User: The target is the ATP synthase epsilon chain from Bifidobacteriaceae, and the binder is a nanobody.

Target: MADSDKSVMKVDIAASDRPIWSGEATYVVVPATNGAMGILPDHEPILSLLTEGKLVVTEPSGNKHSFLVRDGFVSFDSNTVTVAVEHSSQEEYGFPEEADGSPKGKA

Starting nanobody: EVQLVESGGGLVQPGGSLTLSCAASGFDFSVLIFAWYRQAPGKKRELVAYIMRDGNKEYMKSVKGRFTISRDNAKNSVYLQMNSLRAEDTAVYYCAAIDVSENKFYWGQGTLVTVSS

Modelled complex:
């Protein structure tokens, strides 16, 4: 077992009309008002406003989830990320075609 | 300018209930997102619950099913109904208002909740 095991973050993402996603993450990128901001485990506390953009969560497995979000906020403390936004793309189907560099895989 | 005043804290036994209130003044209440945060002694502040402009709401896992956040736009007030209270809920509770269009957070002064057997 590698002794470099880092803590993971707990992530909760909700939009104005429904919860979108919850899970564990090793990295979260949020569209902060001053630009994209990356959040790692053990980061200093964050309370920041979000603008329209792509929010990306990387799970411990390496799987990534992307959400199109608008206006809202992110709160981070004690390795817990909470995201509340006005609108989000809610259908994440796990289409890995973008990860292999091919612009299309299947329909 | 938004001003937030929390009230309703106090001493309560485990299993008991309290209702916290947050009175907001100073601009259009309906355009704000509201949240309750709490800070236990010696700990960093943590998000407890939030309520969106359209009334949709969410909670941290440890309070889900026990706490209810609500807003009353006519009274310019936000509430946190806390049921089935536990010792670990002891903290100063803060109301926060989030004005995304102005890129601003506003904070109240906090109200103390003590849950003691």
């Amino acid at each position: 077992m590698a002794d470099s095991d880092k803590s993971v973050m707990k992530v909760d993402i909700a939009a104005s009309d429904r919860p979108i996603w919850s899970g564990e993450a090793t990295y979260v990128v949020v569209p902060a008002t001053n630009g994209a901001m990356g959040i790692l485990p053990d980061h200093e506390p964050i309370l920041s406003l979000l603008t329209e953009g792509k929010l990306v969560v990387t799970e411990p497995s390496g799987n990534k989830h992307s959400f199109l979000v608008r206006d809202g906020f992110v709160s981070f403390d004690s390795n817990t990320v909470t995201v509340a936004v006005e609108h989000s793309s809610q259908e994440e189907y796990g289409f890995p075609e973008e990860a292999d560099g091919s612009p299309k895989g299947k329909a | 300018e938004v001003q937030l005043v929390e009230s309703g804290g106090g001493l309560v036994q485990p299993g008991g209930s309290l209702t916290l209130s947050c009175a907001a003044s100073g601009f259009d209440f309906s355009v704000l997102i509201f949240a309750w945060y709490r800070q236990a002694p010696g700990k960093k502040r943590e998000l407890v619950a939030y309520i969106m402009r359209d009334g949709n709401k969410e909670y941290m896992k440890s309070v889900k099913g026990r706490f209810t956040i609500s807003r009353d736009n006519a009274k310019n007030s936000v509430y946190l109904q806390m049921n089935s209270l536990r010792a670990e809920d002891t903290a100063v509770y803060y109301c926060a208002a989030i004005d995304v269009s102005e890129n601003k957070f506003y904070w109240g002064q906090g109200t103390l909740v003590t849950v003691s057997s």

Where do they meet?

Model: The modelled site spans target strands carrying L47, L49, F73, T82 and A84, bordered by loop residues such as S16, D71 and E86. Numbering is sequential along each chain, without an antibody scheme. All structures and outcomes here are computed, with no experimental confirmation.

User: Would the nanobody mutation N56->S leave binding unaffected?

Model: No, predicted binding drops. In CDR2, N56 hydrogen-bonds to the backbone of target S16 and touches D17. Serine may be too short for that bond, though this design has no reliable pose to inspect. The starting sequence remains the working design.

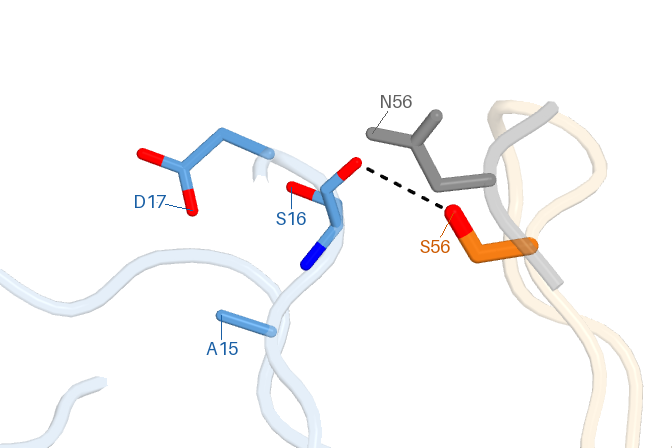
N56->S near target S16 and D17, with the old side chain gray, the new one orange and target residues blue. Here and below, any dashes link polar atoms that lie close in one sampled model; the description keeps to bonds found in a majority of the models.

User: Is the M52->F variant a stronger binder?

Model: Yes, it is predicted to be far stronger. In CDR2, methionine touches target S16, A84, V85 and E86, while phenylalanine lies against A15, S16 and A84. The rigid ring plausibly fills this space better. Elsewhere, binder I33 reaches target E86, and binder E46 and the L47 backbone hydrogen-bond to target S78 and D77, respectively. Binder L47 loses target S75, and binder F105 loses target S48 and F73. M52->F joins the working design.

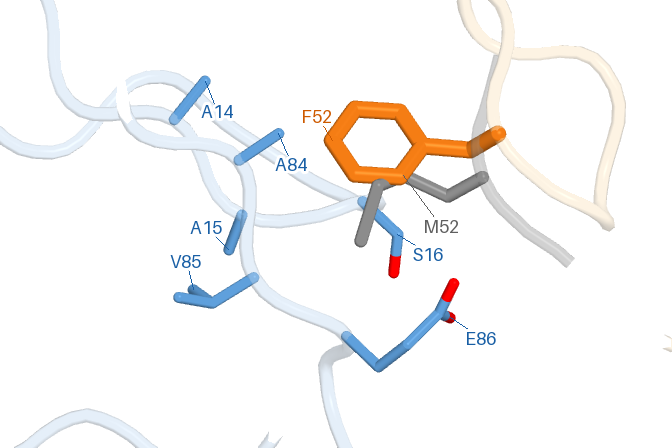
M52->F near target A15, S16 and A84.

User: Does F105->L bind less or more avidly than the working design?

Model: More avidly, by prediction. Both CDR3 side chains contact target L47 and L49, and binder I98 now reaches L49 too. Leucine may fit this aliphatic patch better, letting its neighbour settle closer. The working design now carries M52->F + F105->L.

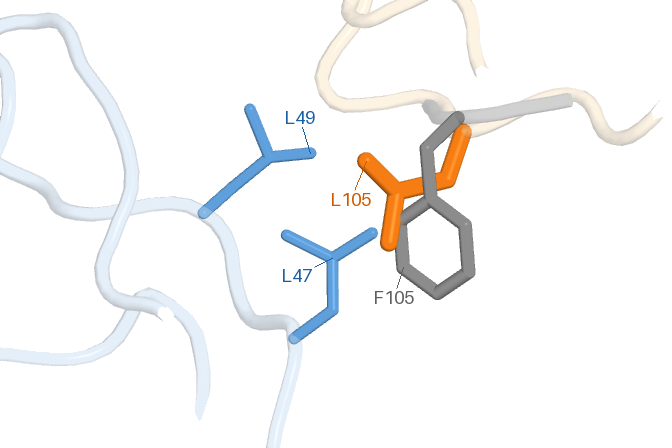
F105->L near target L47 and L49.

User: What is the impact of F52->A on binding strength?

Model: Predicted strength falls sharply, and no dependable pose emerges. A methyl group presumably cannot fill the ring's place against target A15, S16 and A84. F52 stays.

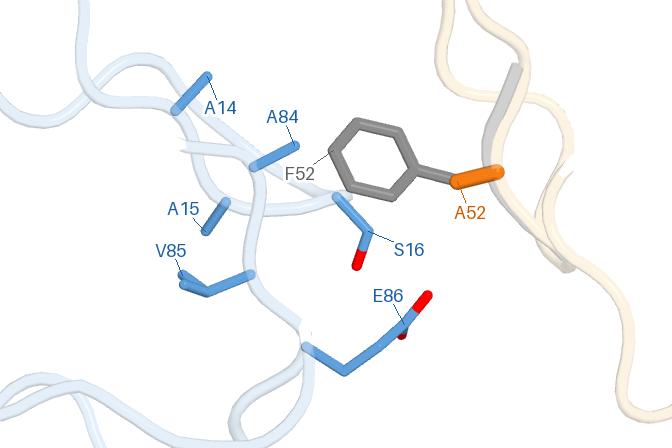
F52->A overlaid on the earlier pose, near target A15, S16 and A84.

User: Is L105->I bad news for binding?

Model: No, the prediction is about neutral. Isoleucine keeps the contacts with target L47 and L49 and adds S48. Either branched hydrophobe seems to suit this patch, and leucine stays.

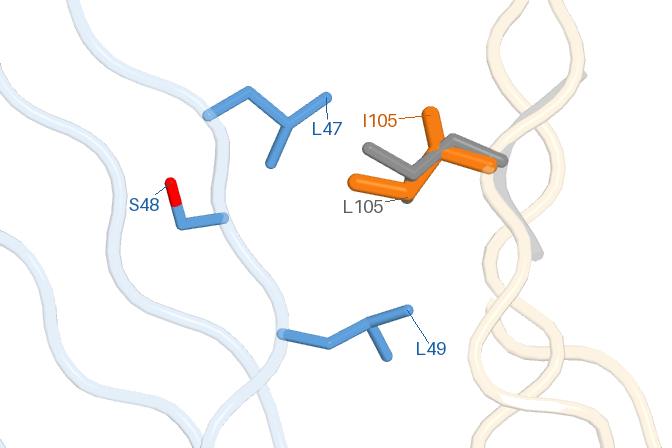
L105->I near target L47, S48 and L49.

User: Is F52->S likely to strengthen binding?

Model: No, it is expected to weaken it greatly, and the binder's placement becomes uncertain. Small, polar serine probably forfeits the ring's broad contact with target A15, S16 and A84. It is not kept.

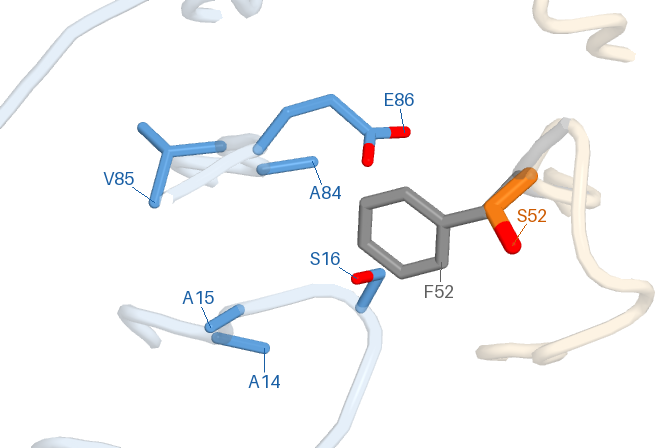
F52->S overlaid on the earlier pose, near target A15, S16 and A84.

User: Would Y50->R leave binding unaffected?

Model: No, computed binding drops steeply. Y50 in CDR2 rests on target F73, T82 and A84. Arginine yields no trustworthy pose, perhaps because a flexible, charged chain suits this largely nonpolar surface poorly. Y50 stays.

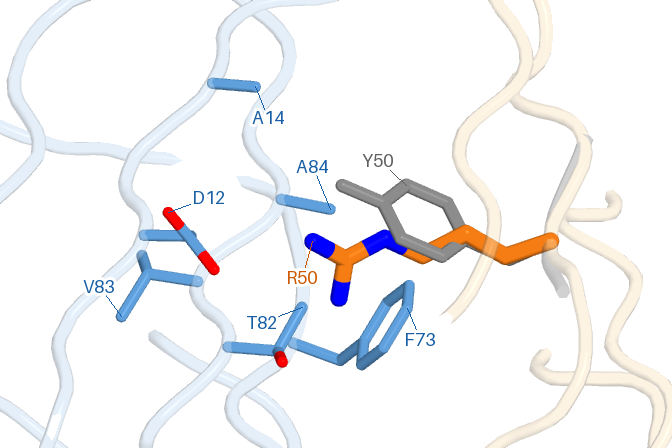
Y50->R overlaid on the earlier pose, near target F73, T82 and A84.

User: Is the F52->N variant a stronger binder?

Model: No, it is modelled as far weaker, without a settled pose. Asparagine is larger than alanine or serine, yet apparently cannot replace the ring against target A15, S16 and A84 either. This suggests a need for nonpolar bulk, and F52 remains.

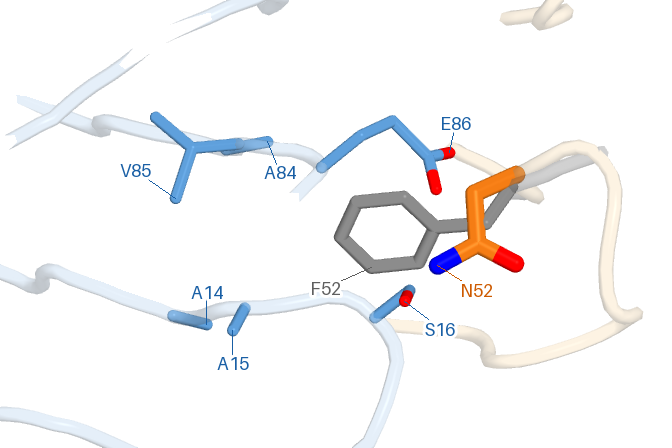
F52->N overlaid on the earlier pose, near target A15, S16 and A84.

User: Does A96->L bind less or more avidly than the working design?

Model: About equally, by prediction. A96 in CDR3 only grazes target L47, whereas leucine sits against it. Binder N103 gains target L49, but binder I33 loses target F73 and binder I98 loses L49. These shifts may cancel out, and alanine stays.

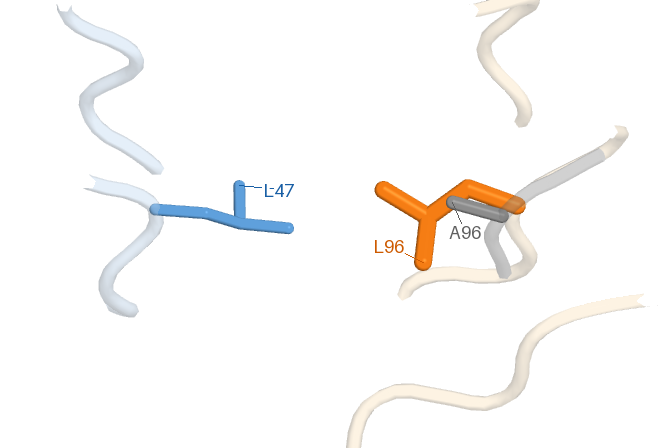
A96->L near target L47.

User: How does N103->T affect binding strength?

Model: Predicted strength is essentially unchanged. Both residues touch target T33 from CDR3, a contact that apparently does not require the amide. N103 is retained.

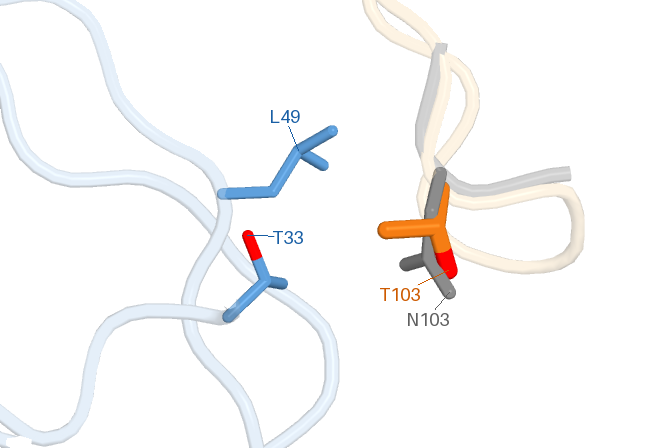
N103->T near target T33 and L49.

User: Is I98->N bad news for binding?

Model: Yes, predicted binding is much weaker. I98 in CDR3 nestles against target L49 and F73. The asparagine design cannot be placed reliably, but burying an amide among hydrophobic side chains would probably be costly. Isoleucine stays.

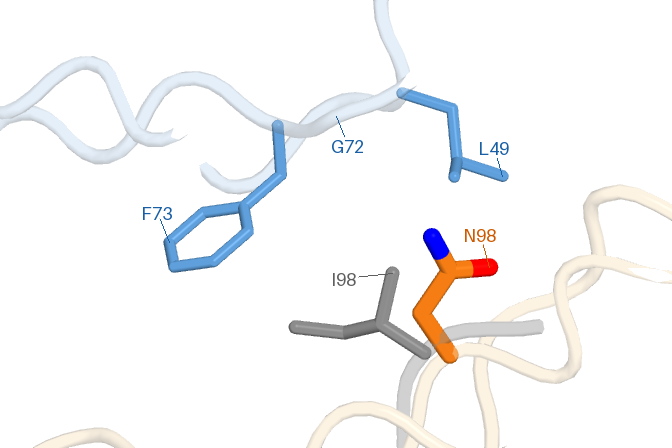
I98->N overlaid on the earlier pose, near target L49 and F73.

User: Is D99->Y likely to strengthen binding?

Model: No, it is expected to be neutral. Aspartate and tyrosine both merely brush target L49, so this CDR3 position seems to offer a ring little to engage. D99 remains.

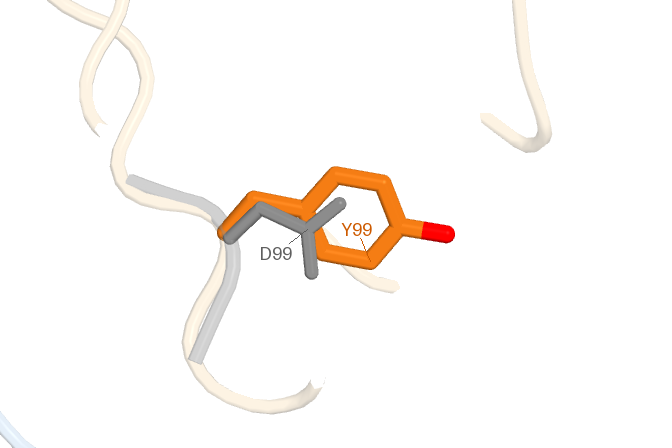
D99->Y, with no target residue close enough to draw.

User: Would N56->Y leave binding unaffected?

Model: No, modelled binding falls greatly, with no convincing pose. Tyrosine may crowd the target loop and lose the hydrogen bond to the S16 backbone. Since smaller serine also fares worse, asparagine's particular reach probably matters, and it stays.

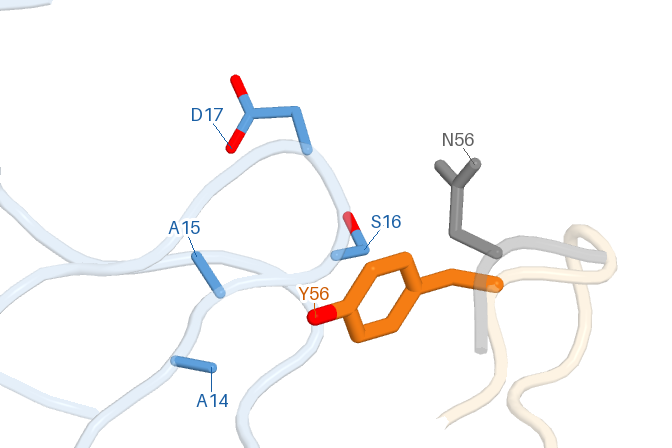
N56->Y near target A15, S16 and D17.

User: Is the L105->R variant a stronger binder?

Model: No, it is predicted to be far weaker, and its docking is unresolved. Arginine would bring a charge to where leucine meets target L47 and L49, which likely offer it no compensation. L105 is kept.

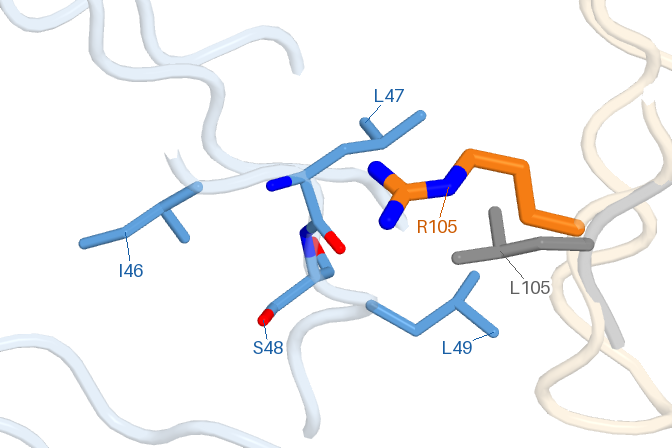
L105->R overlaid on the earlier pose, near target L47 and L49.

User: Does V100->S bind less or more avidly than the working design?

Model: About equally, as computed. Valine in CDR3 touches target D71 and G72, while serine keeps D71 and hydrogen-bonds to the G72 backbone. That bond may offset the lost nonpolar contact. V100 stays.

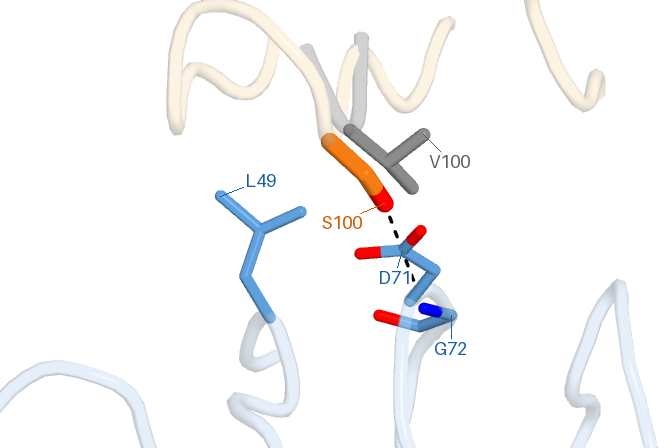
V100->S near target D71 and G72.

User: What does Y50->V do to binding strength?

Model: Predicted strength decreases greatly, leaving the pose in doubt. Valine is hydrophobic but probably too short to span target F73, T82 and A84. Taken with the arginine result, this points to a need for the broad ring, and tyrosine remains.

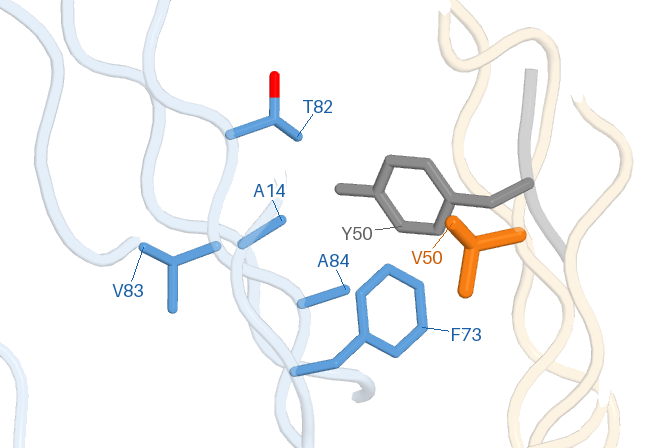
Y50->V near target F73, T82 and A84.

User: Is L105->M bad news for binding?

Model: Yes, binding is expected to weaken. Methionine keeps target L47 and L49 and adds S48, just as the neutral isoleucine does, so the contacts do not explain the drop. Its flexibility may be a cost. Leucine stays.

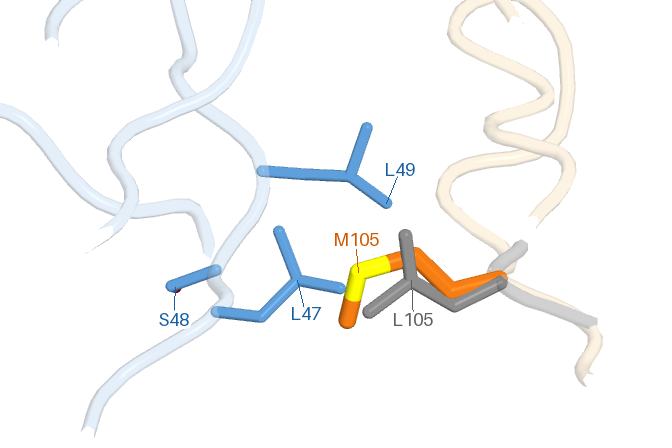
L105->M near target L47, S48 and L49.

User: Is N103->R likely to strengthen binding?

Model: No, the prediction is roughly neutral. Arginine keeps target T33 and adds a hydrogen bond to T51, perhaps too exposed to water to help. N103 remains.

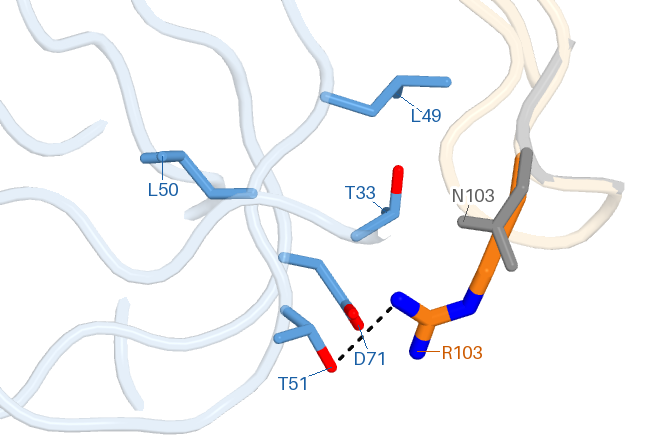
N103->R near target T33 and T51.

User: Which design is best overall?

Model: The one carrying M52->F + F105->L. Its predicted binding is far better than at the start, though confidence in the modelled interface is only moderate.

Final nanobody: EVQLVESGGGLVQPGGSLTLSCAASGFDFSVLIFAWYRQAPGKKRELVAYIFRDGNKEYMKSVKGRFTISRDNAKNSVYLQMNSLRAEDTAVYYCAAIDVSENKLYWGQGTLVTVSS

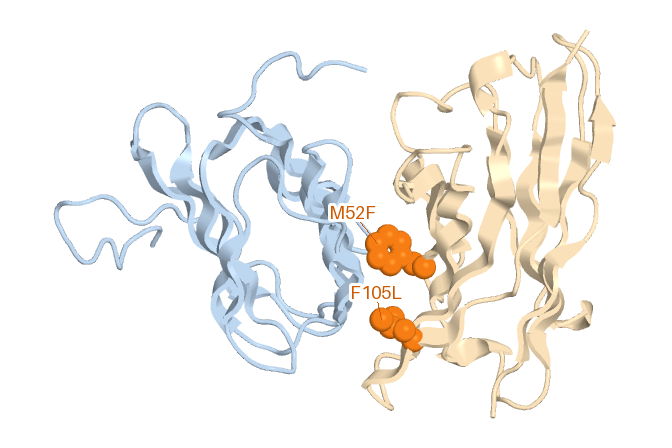
The final complex, with the target pale blue, the binder pale orange and the M52->F + F105->L side chains as orange spheres.

User: What does this target want from a binder?

Model: The predictions favor well-fitted hydrophobic cover over its strands. In CDR2, that means aromatic rings: Y50 on target F73, T82 and A84, and F52 on target A15, S16 and A84. Beside them, asparagine is favored at binder position 56, where it bonds to the target S16 backbone. In CDR3, the preference is for branched aliphatic side chains: I98 on target L49 and F73, and leucine or isoleucine at 105 on target L47 and L49.

The predictions disfavor small or polar residues at binder position 52, arginine or valine at 50, serine or tyrosine at 56, and asparagine at 98. At 105, phenylalanine and methionine trail leucine, and arginine falls far behind. Binder positions 96, 99, 100 and 103 tolerate the mutations tried, but even new hydrogen bonds from 100 or 103 bring no clear gain in predicted binding.